User: How does an antibody grip a surface where exposed nonpolar side chains lie beside charged loops? The target is an NtrC family DNA-binding response regulator from the Rhizobium/Agrobacterium group.

Target sequence: MYQRTVLIVEDEFLIRIVLADTLANEGFDVVEAANVLEAVAVLGQRKIDAVITDIDMPGGLSGLDLAKMISTTHRDVPVIIASGGHRLQADELPGDAVFVPKPYGLEAIAAMVGEMTERGTSRIAG

Starting Fv: VH: QITLKESGPTLVKPTQTLTLTCTVSGFRLSYASIHWIRQPPGKALEWLGVIIFYAGPNYNAAFMSRLTITKDNSKNQVVLTMNNMDPVDTATYYCARDIGIDTPLDYWGQGTLVTVSS VL: DIQMTQSPSSLSASVGDRVTITCKASQDIDSLLAWYQQKPGKAPKLLILDADLRRTGVPDRFSGSGYGTDFTFTISSLQPEDIATYFCQQYHDFPYTFGQGTKLEIK

Folding the sequences together gives this model.
Amino acid sequence: MYQRTVLIVEDEFLIRIVLADTLANEGFDVVEAANVLEAVAVLGQRKIDAVITDIDMPGGLSGLDLAKMISTTHRDVPVIIASGGHRLQADELPGDAVFVPKPYGLEAIAAMVGEMTERGTSRIAG
Amino acid sequence: QITLKESGPTLVKPTQTLTLTCTVSGFRLSYASIHWIRQPPGKALEWLGVIIFYAGPNYNAAFMSRLTITKDNSKNQVVLTMNNMDPVDTATYYCARDIGIDTPLDYWGQGTLVTVSS
Amino acid sequence: DIQMTQSPSSLSASVGDRVTITCKASQDIDSLLAWYQQKPGKAPKLLILDADLRRTGVPDRFSGSGYGTDFTFTISSLQPEDIATYFCQQYHDFPYTFGQGTKLEIK
């Protein structure tokens, strides 16, 4: 039986740990990264079923840069992009990433991850 | 290319049940919420409801006693069912999508006119 | 339900004119307000989101402003292809609600 693994990319420690605990309580295996470079390293080392990323992080690369990379190298991996400071429209999102404004409901994020990672629901229309 | 297309009957008799299908292409239905909106001739748009991809349906209270929205992700279809149709329900019916929280309706179907008359 | 009151209901202007349409929400909707263009027989087309953010590909002559309850949509220099009905829409709370529309005509 495969447990679904979620990568959380968030530089703020308290936000990251609360989200990780919420997802772990829902039965996910959780991997944490504090920036885009750590996230890229994780993606190269293990199978990740979904990514939740903040936009603004230290290290010169954004969550949008990460989502763009995932859309080309890990096309079946859903990405949730969370932001408190950026205003995004769907046409600006790489691939079929989903945008969520901060602050977000932890229960809603967990439900999104559950739906987006369910087998048989990952096929793109068209 | 992202598309949504409404299909179903164009003429319905009073008291009958309307069933409309929204078929989507170019995006994953499991990542998007699909809304139903109607526009009576010459009048404002009316929001009927949504099927939220991570939570399920939410209906406008004015219609919720007659309205059901369901989906089948594998068929790329969202279905609107509206019971007990009346001539005042004559309108163009649209499906439209959003892909997040606090995001607007960025893509709409072309709409289908449904006439309710004897 | 949040009522959206749009003004004026119709407007006639000449090519090159500045056009202004207003929309008032019955309660605070922050910036969660969209503007749509609808041509006869066609679906609405999203032009402005988040009250003032122009959708990618929408010409610069279209703009929006406002926060809270009072919102404005502007066409800085009216073009012949801008003949349409324009609607505001709040997406702050369900049910989503629309203004009644402003029918824009060329003199």

Model: It must cover the nonpolar patch while accommodating the charges. Here VH lies across a target strand and helix, while VL meets the loop around target Arg87. Numbering is sequential along each chain. All structures and binding effects here are computed predictions, not laboratory measurements.

User: Is the VL L53V variant a weaker or stronger partner than the start?

Model: Far weaker, the prediction suggests. Leu53 in CDR-L2 rests against target Arg87, and with valine no reliable complex emerges. The shorter side chain may fail to reach, so leucine stays.

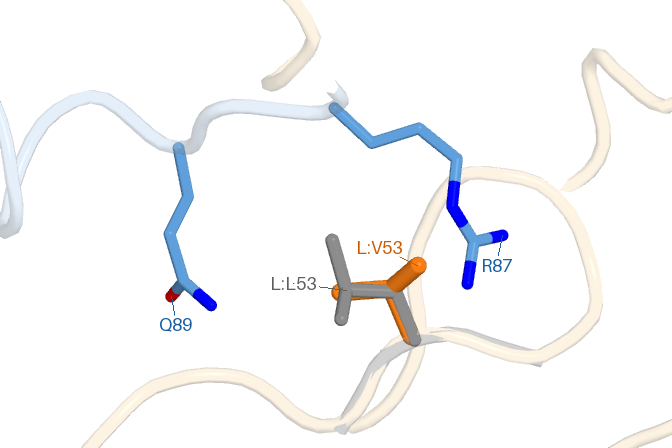
VL L53V overlaid on the earlier pose, with the old side chain gray, the new one orange, and target Arg87 and Gln89 blue. Each close-up shows one of several predicted models, with close polar atoms joined by dashes; the text counts only contacts that most of the models share.

User: With VH Y31R, is binding tightened or loosened?

Model: Tightened, as modelled, making this the current lead. Tyr31 in CDR-H1 touches target Pro78, Asp96 and Met116. Arginine keeps those contacts, adds target Val98 and forms a salt bridge with Asp96. Its long stem and charged tip probably suit this border between nonpolar and acidic surface. VH Ile99 also gains a backbone hydrogen bond with target Phe99.

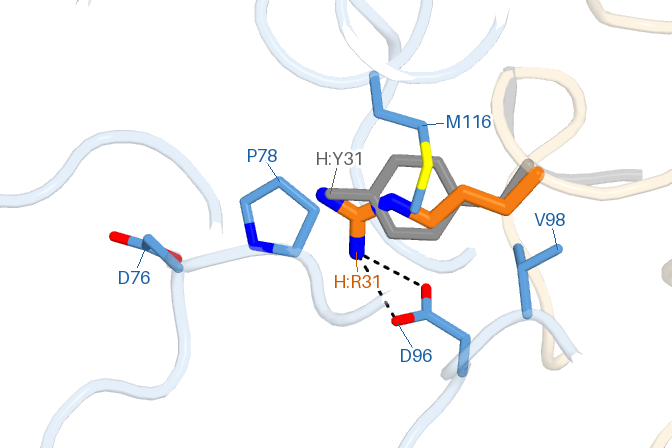
VH Y31R with target Asp76, Pro78, Asp96, Val98 and Met116.

User: Which better describes VL R54L, a stronger binder than the current lead or a weaker one?

Model: Neither; predicted binding is equivalent, and arginine stays. Both residues hydrogen-bond to target Gln89 through their backbone, which may explain the tolerance. VH Arg31 loses contact with target Val98 at no evident cost.

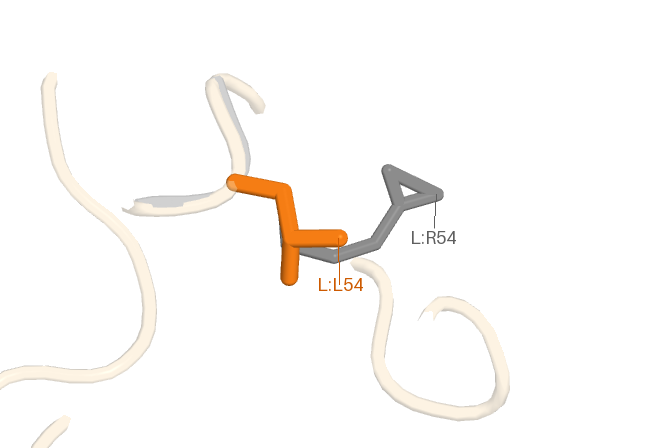
VL R54L, with no target residue close enough to draw.

User: VH Y54I and the current lead bind about equally. True or false?

Model: False; the variant is predicted to bind far worse. Tyr54 in CDR-H2 lies against target Ala108, Ala111 and Met112 on the helix, whereas isoleucine yields no dependable docking. Small alanines leave a shallow surface that a broad ring plausibly covers better than a branched chain.

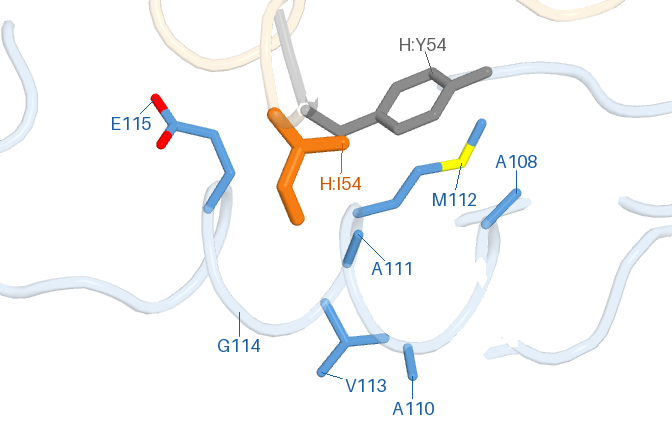
VH Y54I overlaid on the earlier pose, near target Ala108, Ala111, Met112 and Glu115.

User: Does VL D52R improve on the current lead?

Model: No, computed binding is on a par, so aspartate stays. VL Asp52 forms a salt bridge with target Arg87; arginine finds no steady partner, and the neighbouring bridge from VL Asp50 also goes. New contacts may compensate, including VH Thr103 against target Phe99 and hydrogen bonds from VL Thr56 to target Asp91.

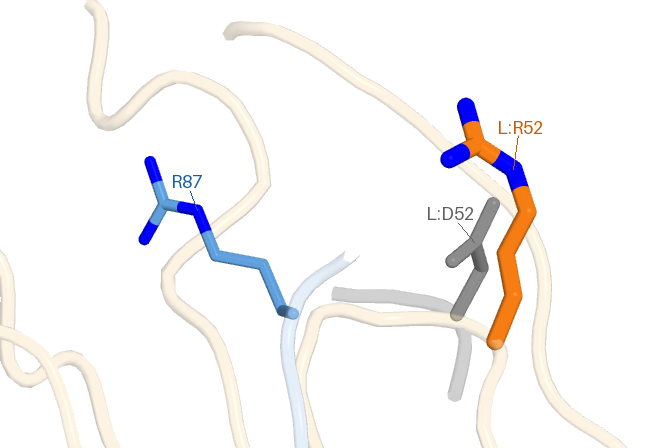
VL D52R with target Arg87.

User: Is VH Y54M a weaker or stronger partner?

Model: Much weaker, by prediction. Tyrosine's packing on the target helix gives way to an uncertain placement of the antibody. Methionine is nonpolar and flexible, so hydrophobicity alone seems insufficient here.

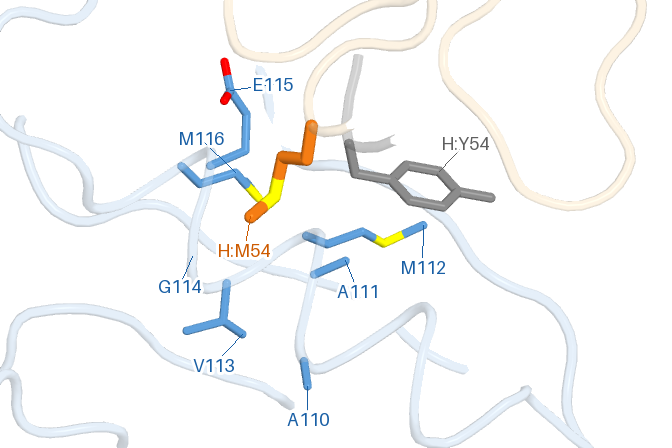
VH Y54M overlaid on the earlier pose, near target Ala111, Met112, Glu115 and Met116.

User: Does VH R31K tighten or loosen binding?

Model: It loosens predicted binding greatly. Arg31 pairs with target Asp96 and touches Pro78, Val98 and Met116, but lysine gives no credible bound arrangement. Since the charge is unchanged, arginine's flat guanidinium group may matter, a shape it shares with the earlier tyrosine ring.

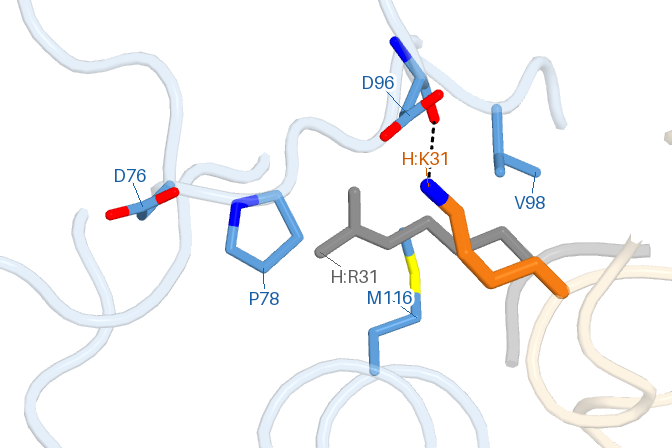
VH R31K with target Asp76, Pro78, Asp96, Val98 and Met116.

User: Is VH Y54R better described as a stronger binder than the current lead, or a weaker one?

Model: A far weaker one, as computed. No trustworthy complex remains to replace tyrosine's contacts with target Ala108, Ala111 and Met112. Together with isoleucine and methionine, this suggests that the helix favors an aromatic ring.

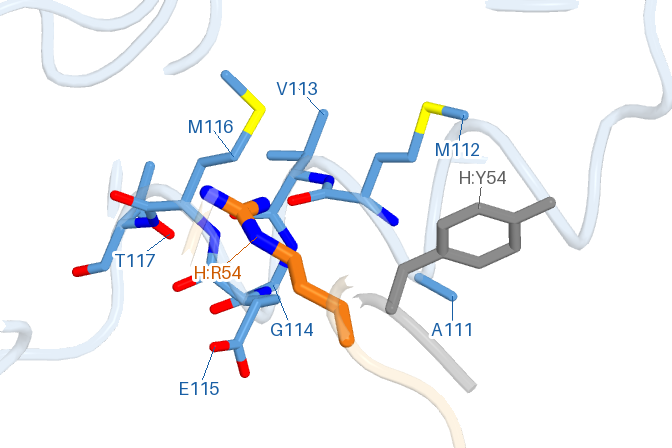
VH Y54R overlaid on the earlier pose, near target Ala111, Met112, Glu115 and Met116.

User: True or false: VH F53H binds about as well as the current lead?

Model: False; it is expected to bind much worse. Phe53 in CDR-H2 nestles among target Val98, Met112 and Met116, between strand and helix. Histidine leaves the binding mode unresolved, perhaps because its smaller, polar ring is a poor match for those greasy neighbours.

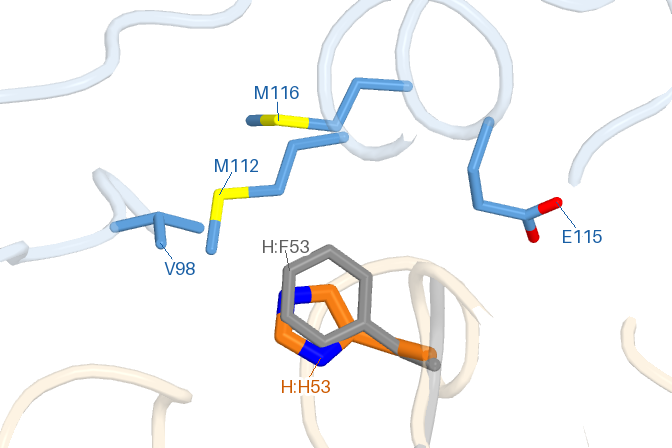
VH F53H overlaid on the earlier pose, near target Val98, Met112, Glu115 and Met116.

User: Is binding improved with VH D102N?

Model: No, it is modelled as comparable, and the swap is not kept. Either side chain at this CDR-H3 position leans on target Pro101, so the charge appears dispensable. VL Asp50 gains packing against target Arg87, while VH Arg31 lets go of target Val98.

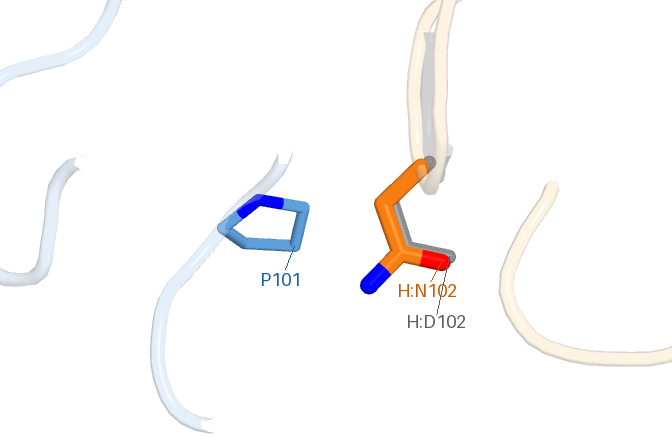
VH D102N with target Pro101.

User: Does VL R55E make a weaker or stronger partner?

Model: Stronger, the prediction indicates, and it becomes the current lead, retaining VH Y31R. Arg55 in CDR-L2 has a salt bridge with target Asp91. Glutamate instead hydrogen-bonds to the backbone of target Ala90, despite sitting near Asp91's like charge.

VH contacts shift too: Arg31 bonds to the backbone of target Asp76, Thr103 meets target Phe99, and Asp106 replaces Ile99 against target Ala90. These gains may outweigh the losses, which include the hydrogen bond from VH Tyr107 to target Asp91.

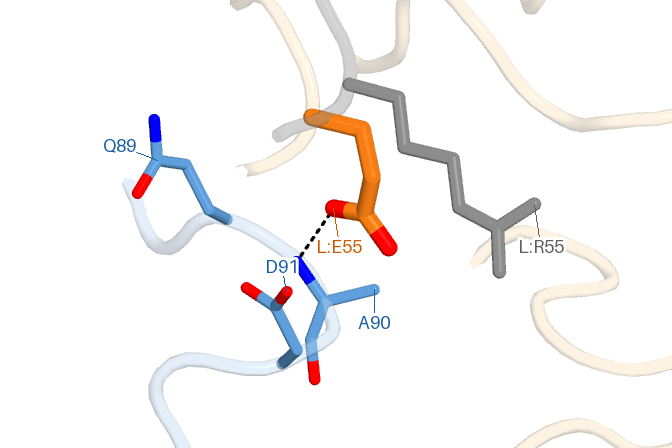
VL R55E with target Gln89, Ala90 and Asp91.

User: With VL D50I, is binding tightened or loosened?

Model: Loosened, according to the model. Isoleucine trades aspartate's salt bridge with target Arg87 for packing against His86 and Arg87, and VL Glu55 loses its bond to target Ala90. Nonpolar contact apparently does not repay those polar losses.

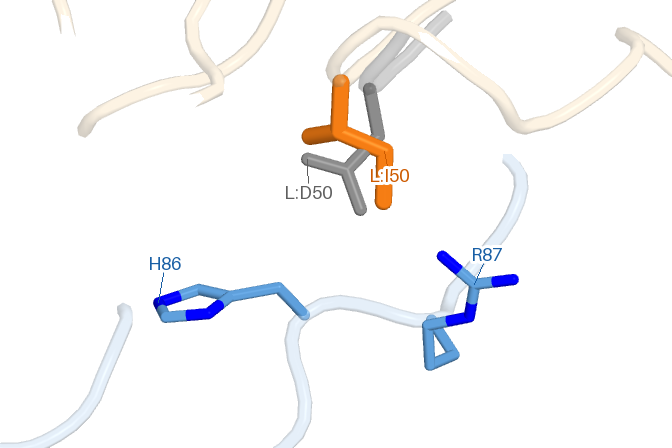
VL D50I with target His86 and Arg87.

User: Which describes VL L53R, stronger than the current lead or weaker?

Model: Weaker, as predicted. Leu53 now touches target Arg87 and Gln89. Arginine bonds to the Arg87 backbone and pairs with target Glu92, but VH Arg31 loses its bond to target Asp76, and both VH Asp106 and VL Glu55 lose contacts with target Ala90. The local gains seem to disturb the wider fit.

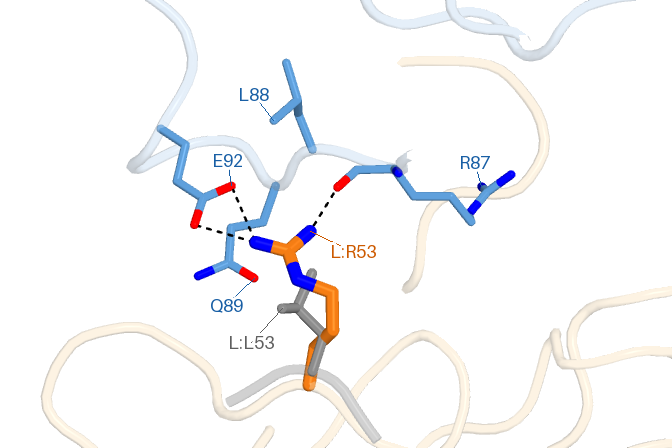
VL L53R with target Arg87, Leu88, Gln89 and Glu92.

User: VH I99V and the current lead bind about equally. True or false?

Model: False; the variant has better predicted binding and becomes the current lead. In CDR-H3, valine is a carbon smaller than isoleucine, yet both touch target Leu93 and share a backbone hydrogen bond with target Phe99. The contacts do not explain the gain.

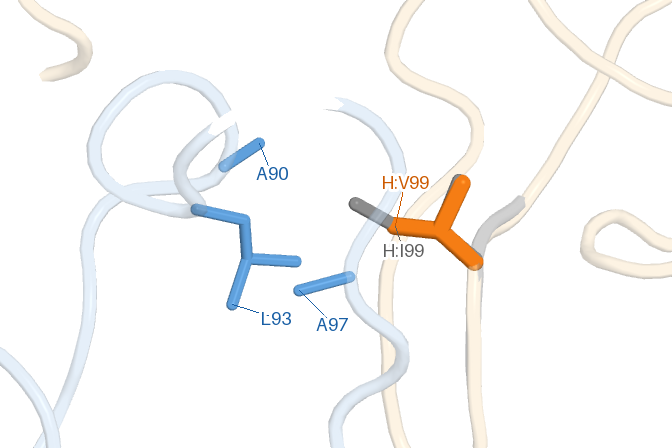
VH I99V with target Ala90, Leu93 and Ala97.

User: Does VL L49Y improve binding over the current lead?

Model: No, computed binding declines. Framework Leu49 rests on target Gln89. Tyrosine touches target Ala90 and bonds to the backbones of Leu88 and Ala90, but packing is lost between VH Val99 and target Leu93, VH Asp106 and target Ala90, and VL Leu53 and target Gln89. The larger ring may nudge the target loop away from these partners.

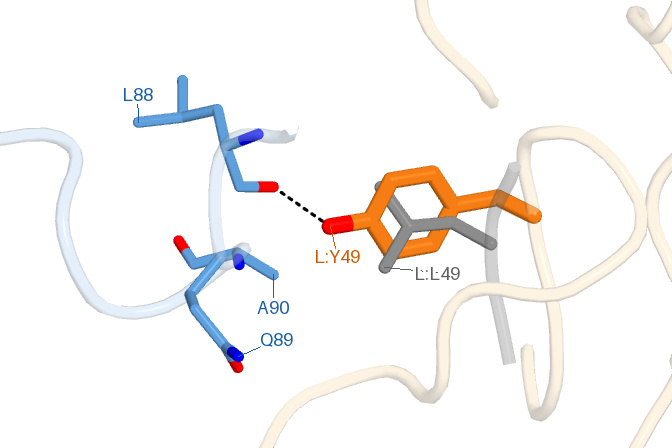
VL L49Y with target Leu88, Gln89 and Ala90.

User: Which design ranks best overall?

Model: The one carrying VH Y31R/I99V and VL R55E. It is predicted to bind far better than the start, with a confidently modelled interface.

Its sequence: VH: QITLKESGPTLVKPTQTLTLTCTVSGFRLSRASIHWIRQPPGKALEWLGVIIFYAGPNYNAAFMSRLTITKDNSKNQVVLTMNNMDPVDTATYYCARDVGIDTPLDYWGQGTLVTVSS VL: DIQMTQSPSSLSASVGDRVTITCKASQDIDSLLAWYQQKPGKAPKLLILDADLRETGVPDRFSGSGYGTDFTFTISSLQPEDIATYFCQQYHDFPYTFGQGTKLEIK

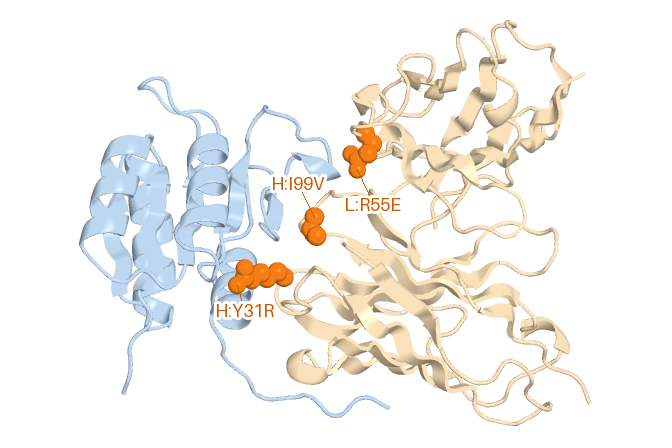
The whole final complex, with the target pale blue, the binder pale orange, and VH Y31R/I99V and VL R55E as orange spheres.

User: What does this target want from a binder?

Model: The predictions favor aromatic VH Phe53 and Tyr54 over the nonpolar patch around target Met112, and VH Arg31 where that patch meets target Asp96. VH Val99 and Ile101 secure the target strand through backbone bonds to Phe99, with valine preferred to isoleucine at VH position 99. Along the target loop from Arg87 to Asp91, they favor leucines at VL 49 and 53, aspartate at VL 50 and glutamate at VL 55. VL 52, VL 54 and VH 102 tolerate the swaps tried.

They argue against nonaromatic replacements at VH 54, histidine at VH 53, lysine at VH 31, a shorter or positively charged side chain at VL 53, a nonpolar one at VL 50, and a bulky ring at VL 49.